Designing an antibody Fv against a Psychrobacter colicin immunity protein

Target sequence: MNELIKAELLELRRHILADYQPTKVSIQAMKFLLDYSNEIPYELQSDLHSLIAMDMDEFILPQEECIKIIDRLIAWRS

Starting Fv, with each chain numbered sequentially: VH: QVQLQQPGTELVKPGASVKLSCKASGYTFTDKYMHWVKQRPGQGLEWIGHIYPGNGDTNYNEKFKRMATLTVDKSSSTAYMQLSSLTSEDSAVYYCARAGSQRNPAMAYWGQGTSVTVSS VL: EIQMTQTTSSLSASLGDRVTISCRASQDVGYLLNWYQQKPDGTVKLLIYYAMVLLSGVPSRFSGSGSGTDYSLTISNLEQEDIATYFCQQSGSYPFTFGGGTKLEIK

Co-folded model of the target and the binder:
Amino acid sequence: MNELIKAELLELRRHILADYQPTKVSIQAMKFLLDYSNEIPYELQSDLHSLIAMDMDEFILPQEECIKIIDRLIAWRS
Amino acid sequence: QVQLQQPGTELVKPGASVKLSCKASGYTFTDKYMHWVKQRPGQGLEWIGHIYPGNGDTNYNEKFKRMATLTVDKSSSTAYMQLSSLTSEDSAVYYCARAGSQRNPAMAYWGQGTSVTVSS
Amino acid sequence: EIQMTQTTSSLSASLGDRVTISCRASQDVGYLLNWYQQKPDGTVKLLIYYAMVLLSGVPSRFSGSGSGTDYSLTISNLEQEDIATYFCQQSGSYPFTFGGGTKLEIK
Repeated sequence: MNELIKAELLELRRHILADYQPTKVSIQAMKFLLDYSNEIPYELQSDLHSLIAMDMDEFILPQEECIKIIDRLIAWRS
Repeated sequence: QVQLQQPGTELVKPGASVKLSCKASGYTFTDKYMHWVKQRPGQGLEWIGHIYPGNGDTNYNEKFKRMATLTVDKSSSTAYMQLSSLTSEDSAVYYCARAGSQRNPAMAYWGQGTSVTVSS
Repeated sequence: EIQMTQTTSSLSASLGDRVTISCRASQDVGYLLNWYQQKPDGTVKLLIYYAMVLLSGVPSRFSGSGSGTDYSLTISNLEQEDIATYFCQQSGSYPFTFGGGTKLEIK
């Protein structure tokens, strides 16, 4: 069971809700991908790529869309 | 919406200089590095250098440092590359390309390139 | 300076095939590895950055993998519009350097 993965996603979710900073979300999403790339199914890696892409102004997502992505990732494991 | 506009062609005599332009639109010009890349006919890509328009800071590939000079005009959102003392080996397509962000140097948006022909 | 090697300079494949293009760095580039597509008309586009992150708007049949010194670009379900030359490029150390390119043709 990947409770560590779920815990990290819940923490990122809390940070987004408390203080949405797209650049910080992008950095955290990249660290998450590097730490857990072996364990993330291909179908969900595009969701992470969308968060990572927010280091470019043209791809910044609304806070609500980021939360939807995080919730899809959380739901995958269990 | 991000666009980098380059003139299509330049014809130059050996030993002369040319100043290539790259007009940017669709983003805040001062906030992203601008790269310049060379491609000789039928060959690969070479990074020449980049400039940060906000403060004018540059980094050059040592191979090009003595013949290429990167500048910007912030008021017109235009990046320039001056190439000096041209030889036939400098005949190539020259691209400008914008970085993804200040911290992401990937070349996210490219101009169409300027074809420079050096002939006597 | 870091040398980038694409040992396959040209590659032919059929529509619908899965194609893998390899790129090797002379030293560890720490995932700071990008993939570009150059169409025959000279148009260049970024496909992938950070070795594996697909730029928004790039078809999902493109994917990147690898770490350290060994990286790959994979195109699944090859399409006619994928006729292009593909370049890897490292952005971990100055000067930034490109691989020699892999020209993809469709039989």

All structures and binding effects here are a prediction model's presumably reasonable guesses, and none has been measured.

1. What does heavy-chain R98Y+G100E do to the starting design, our first baseline? It brings a predicted loss and is dropped. In this baseline, R98 forms a salt bridge with target E58, while G100 grazes target D55 and M56, all three residues being in CDR-H3's patch of target loop and helix. The variant cannot be placed reliably. Removing a positive charge and adding a negative one near acidic residues plausibly hurts, but the two effects cannot be separated.

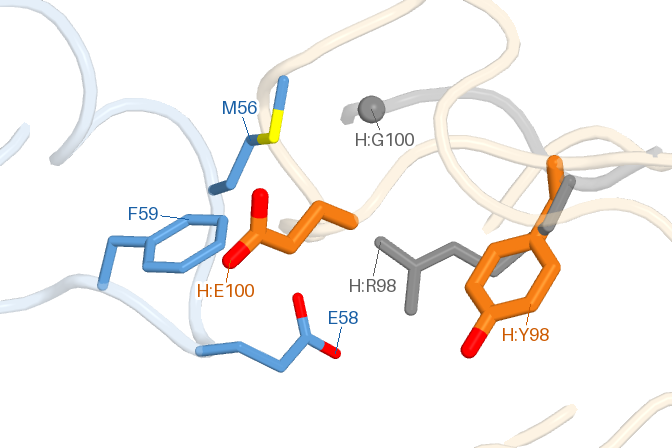
Heavy-chain R98Y+G100E overlaid on the earlier pose near target M56, E58 and F59, with old side chains gray, new ones orange and target residues blue. Dashes in these pictures mark polar contacts in a single prediction; only those that persist from model to model count as bonds in the text.

2. How does heavy-chain Y109F fare? It scores above the baseline and replaces it. This CDR-H3 ring rests against target E58 with or without its hydroxyl. Light-chain V53 gains contact with target M30, while heavy-chain S101 and N104 lose hydrogen bonds to target D55, and heavy-chain A108 leaves target M56. The hydroxyl seems dispensable, though these shifts do not clearly explain the gain.

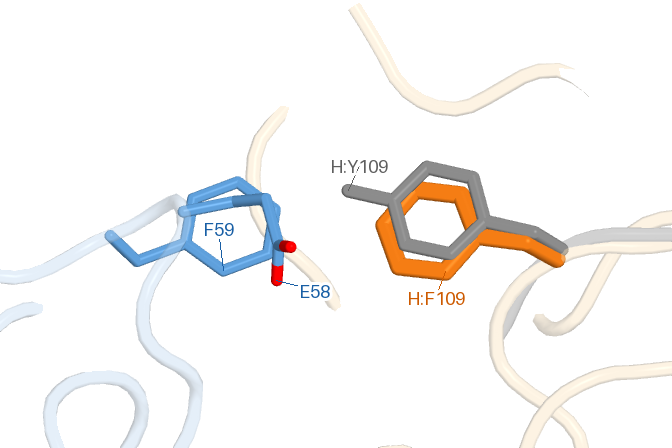
Heavy-chain Y109F beside target E58 and F59.

3. What happens with heavy-chain G100Y? The predicted loss is large, so glycine stays. It only brushes target M56, and with tyrosine in its place no dependable binding pose emerges. There may be too little room for a ring.

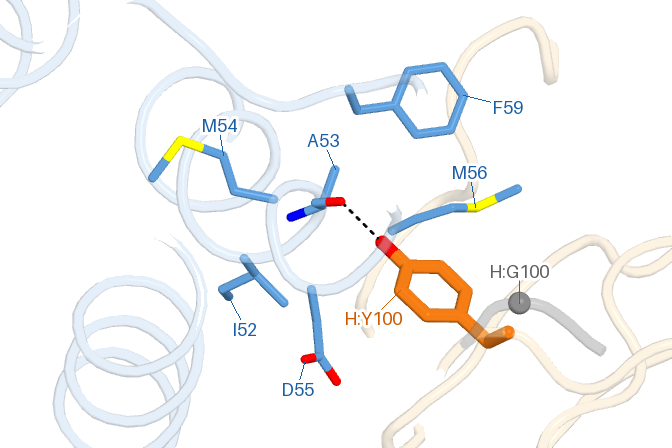
Heavy-chain G100Y with target residues I52 to M56, and F59.

4. What about heavy-chain R98Y + light-chain Y31L? The pair scores below the baseline and is set aside. Y98 lies against target E58 and hydrogen-bonds to it, but the salt bridge is gone. In CDR-L1, L31 keeps the tyrosine's contact with target L34. New hydrogen bonds link heavy-chain R103 to target S26, and light-chain Y49 to target D55 and the I52 backbone. Meanwhile light-chain V53 and L55 lose target M30 and F59, respectively. Both losing variants with R98Y give up the charge pair, which suggests it matters, though neither isolates it.

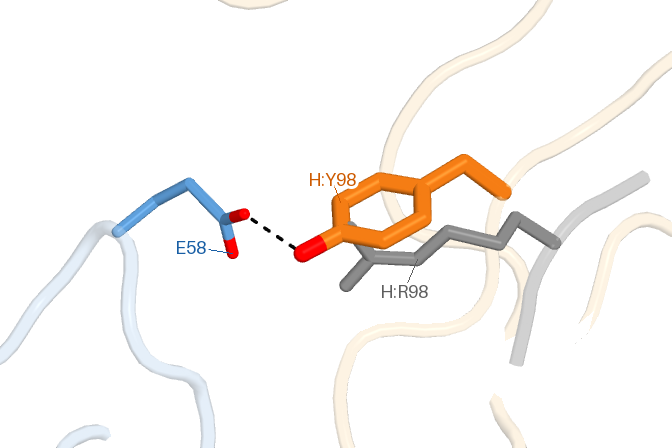
Heavy-chain R98Y beside target E58.

5. What comes of heavy-chain G100A? A predicted gain, which makes this the baseline. Alanine's methyl group settles against target M56, which glycine scarcely reached. Together with step 3, this suggests a small hydrophobic space that takes a methyl but not a ring.

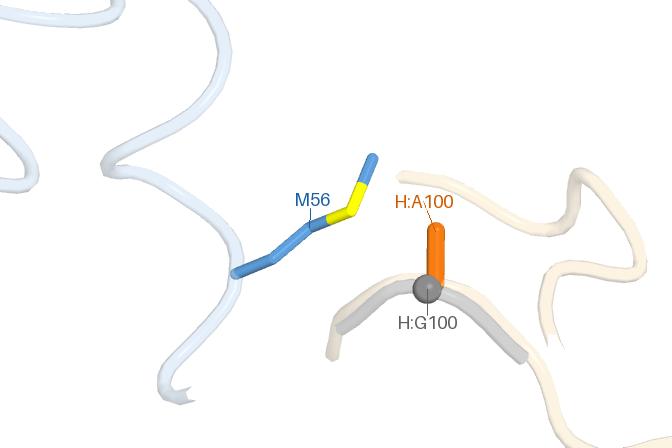
Heavy-chain G100A beside target M56.

6. How does light-chain L54T compare? It scores below the baseline, and leucine remains. This CDR-L2 position hydrogen-bonds to target H49 through its backbone. Threonine keeps that bond and adds another to H49, while light-chain Y31 picks up target M30. The contacts do not account for the loss, and an extra hydrogen bond need not improve a design.

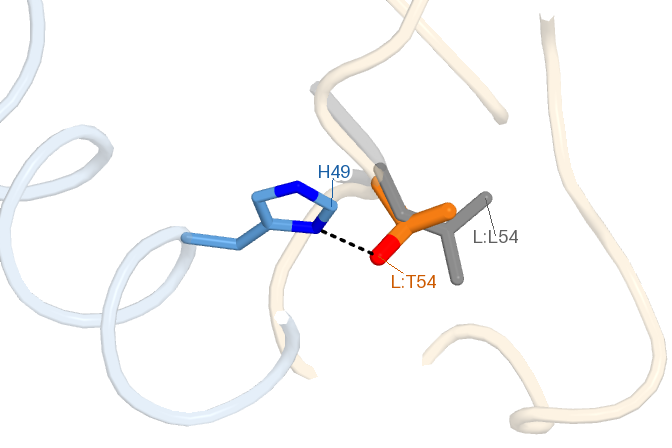
Light-chain L54T beside target H49.

7. What follows from heavy-chain S101Y + light-chain L55W? A large predicted loss rules the pair out. In the current baseline, S101 in CDR-H3 touches and hydrogen-bonds to target D55, and L55 in CDR-L2 lies against target M56 and F59. The variant has no trustworthy pose. Either bulky replacement could crowd this stretch of the target.

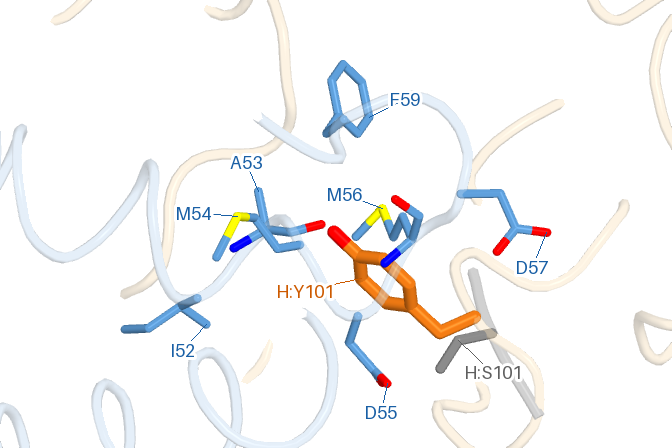
Heavy-chain S101Y overlaid on the earlier pose near target residues I52 to D57, and F59.

8. Where does light-chain V53F land? Far below the baseline, so it is discarded. V53 in CDR-L2 nestles among M30, H49 and I52 on the target's helices, whereas the phenylalanine variant cannot be docked with confidence. Both side chains are hydrophobic, so size or shape is the likely problem.

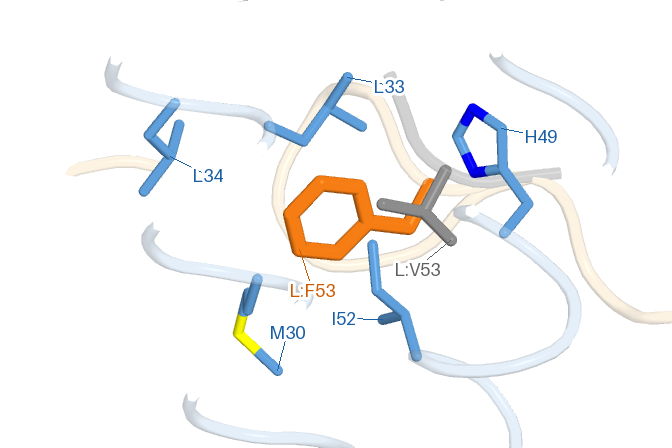
Light-chain V53F among target M30, L33, L34, H49 and I52.

9. What is the effect of heavy-chain A100R + light-chain L55Y? It is a large predicted loss, and the baseline stands. A100 and L55 both contact target M56, with L55 also reaching target F59. After the replacements, the pose is uncertain. A long, charged arginine may overfill the small space inferred earlier, but the tyrosine could also contribute.

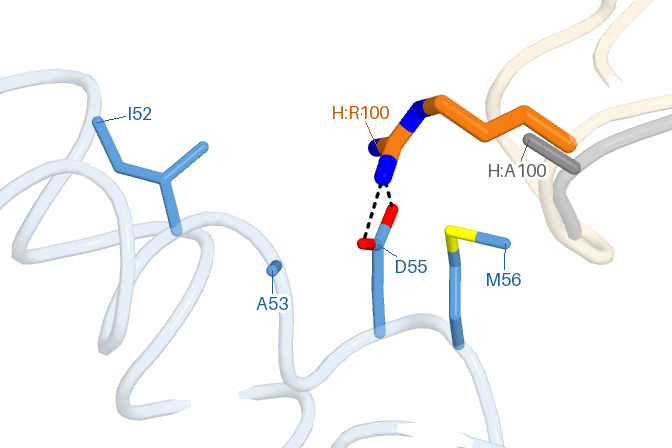
Heavy-chain A100R near target I52, A53, D55 and M56.

10. How does light-chain L55I do? It scores below the baseline and is not kept. Isoleucine holds on to target M56 but loses target F59, and neighboring light-chain L54 loses its backbone hydrogen bond to target H49. Branching closer to the backbone probably limits the side chain's reach and disturbs the loop.

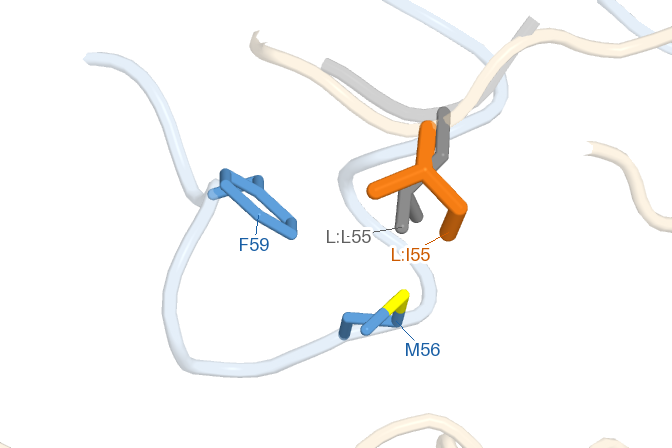
Light-chain L55I beside target M56 and F59.

11. What results from heavy-chain K32Y+N104M? The pair falls far below the baseline and is dropped. K32 in CDR-H1 forms a salt bridge with target D57, while N104 in CDR-H3 only skims target D55 and M56. No reliable pose is found for the variant. Losing the charge pair is a plausible cause, although N104M is not tested alone.

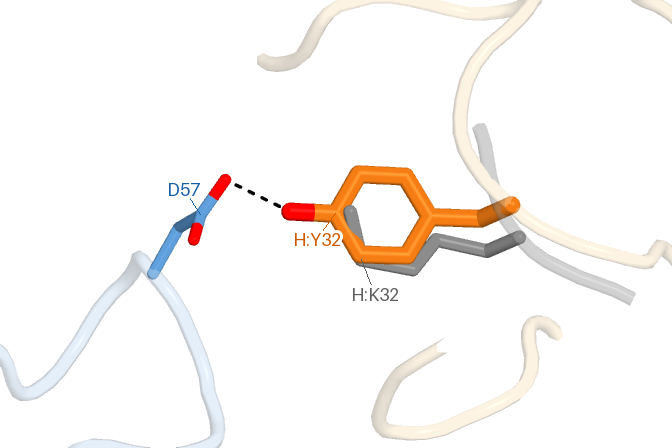
Heavy-chain K32Y beside target D57.

12. What about heavy-chain D31S + light-chain L55F? This is a predicted gain, and both enter the baseline. Heavy-chain position 31 in CDR-H1 has no lasting target contact before or after. Light-chain F55, like leucine, meets target M56 and F59, and its flat ring may fit them better. Removing aspartate could also ease repulsion from the acidic target, so neither replacement gets sole credit.

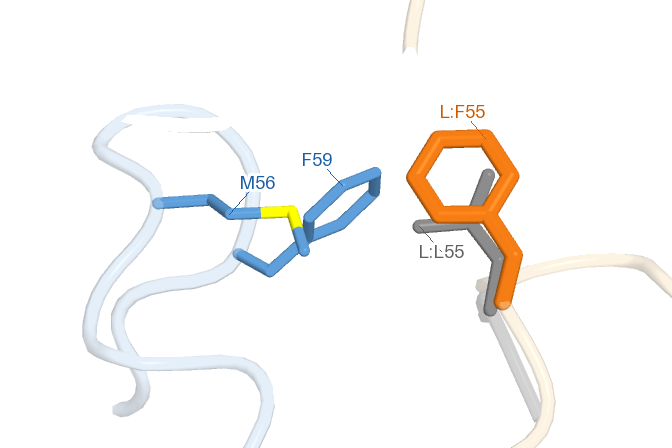
Light-chain L55F beside target M56 and F59.

13. What does heavy-chain Q102E + light-chain L32Y change? The prediction is about level, so the baseline is retained. These positions, in CDR-H3 and CDR-L1, make no consistent contact with the target in either form.

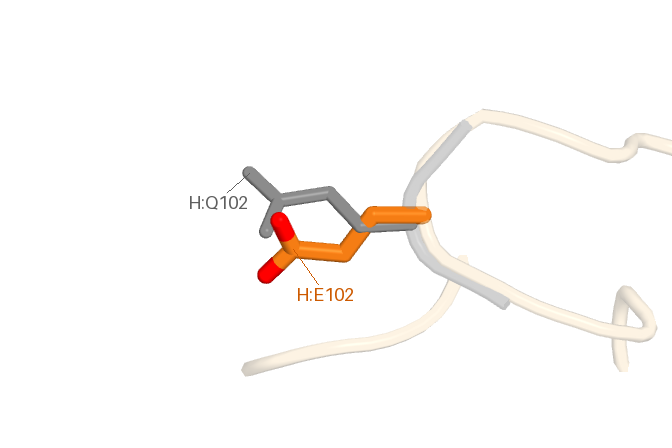
Heavy-chain Q102E, with no target residue close enough to draw.

14. And heavy-chain Q102E alone? It roughly ties with the baseline and is not adopted. Neither glutamine nor glutamate engages the target steadily, which probably explains why the added charge matters little.

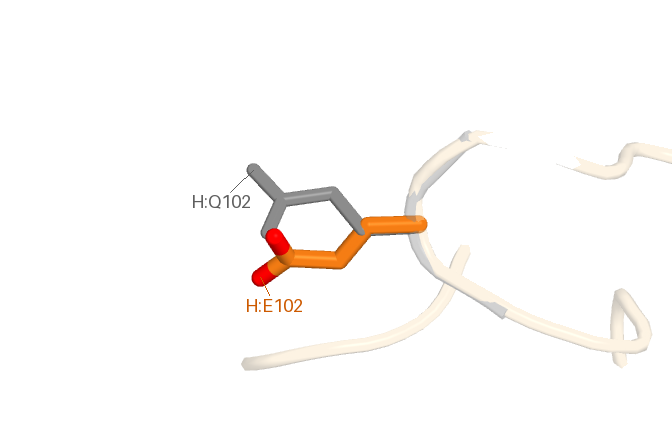
The single replacement heavy-chain Q102E, with no target residue near enough to show.

15. How does heavy-chain K32R fare? It gives a predicted loss, so lysine stays. Both residues form a salt bridge with target D57, and the contacts leave the difference unexplained. Arginine's broader tip may fit less well.

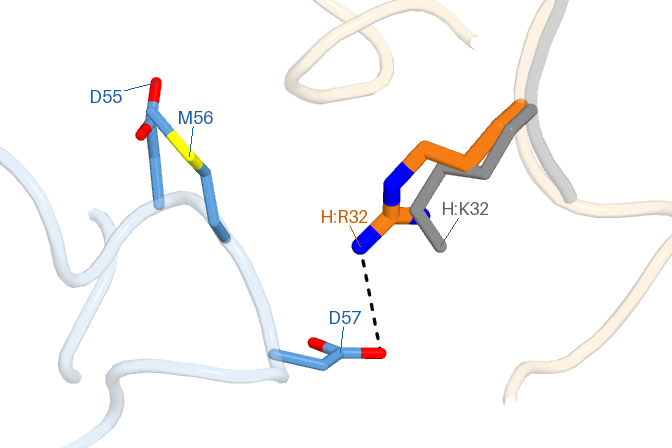
Heavy-chain K32R near target D55, M56 and D57.

The best design comes from step 12 and carries heavy-chain D31S+G100A+Y109F and light-chain L55F. It scores far above the start, with moderate confidence in its predicted interface.

Final sequence: VH: QVQLQQPGTELVKPGASVKLSCKASGYTFTSKYMHWVKQRPGQGLEWIGHIYPGNGDTNYNEKFKRMATLTVDKSSSTAYMQLSSLTSEDSAVYYCARAASQRNPAMAFWGQGTSVTVSS VL: EIQMTQTTSSLSASLGDRVTISCRASQDVGYLLNWYQQKPDGTVKLLIYYAMVLFSGVPSRFSGSGSGTDYSLTISNLEQEDIATYFCQQSGSYPFTFGGGTKLEIK

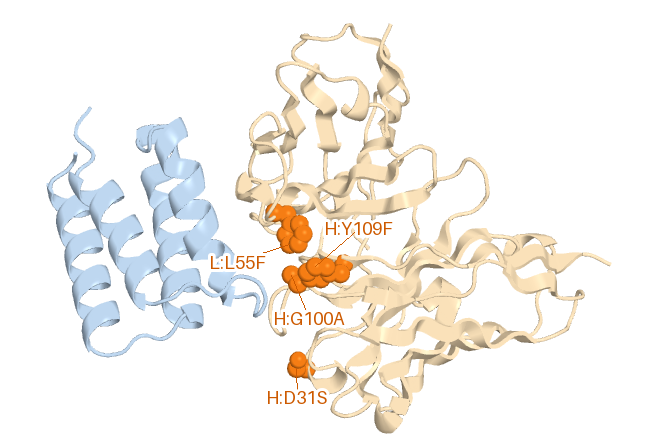
The final complex, with the target pale blue, the binder pale orange and side chains that differ from the start as orange spheres.

What does this target want from a binder? The predictions favor positive charges facing its acidic residues: heavy-chain K32 at target D57, and heavy-chain R98 at target E58. In the final model, heavy-chain R103 also forms a salt bridge with target D55, which heavy-chain S101 hydrogen-bonds.

They also favor closely fitted hydrophobic side chains. On the heavy chain, that means alanine at 100 against target M56 and phenylalanine at 109 against target E58. On the light chain, it means valine at 53 among target M30, H49 and I52, and leucine or phenylalanine at 55 spanning target M56 and F59. Light-chain Y31, Y49, Y50 and M52 extend the packing over the target's helices, while the backbones of light-chain M52 and L54 hydrogen-bond to target H49.

The predictions argue against bulk at heavy-chain 100 or light-chain 53, and against the seemingly mild replacements heavy-chain K32R, light-chain L54T and light-chain L55I. Giving up either original salt bridge, or putting tryptophan or tyrosine at light-chain 55, also looks risky, though that evidence comes only from paired replacements.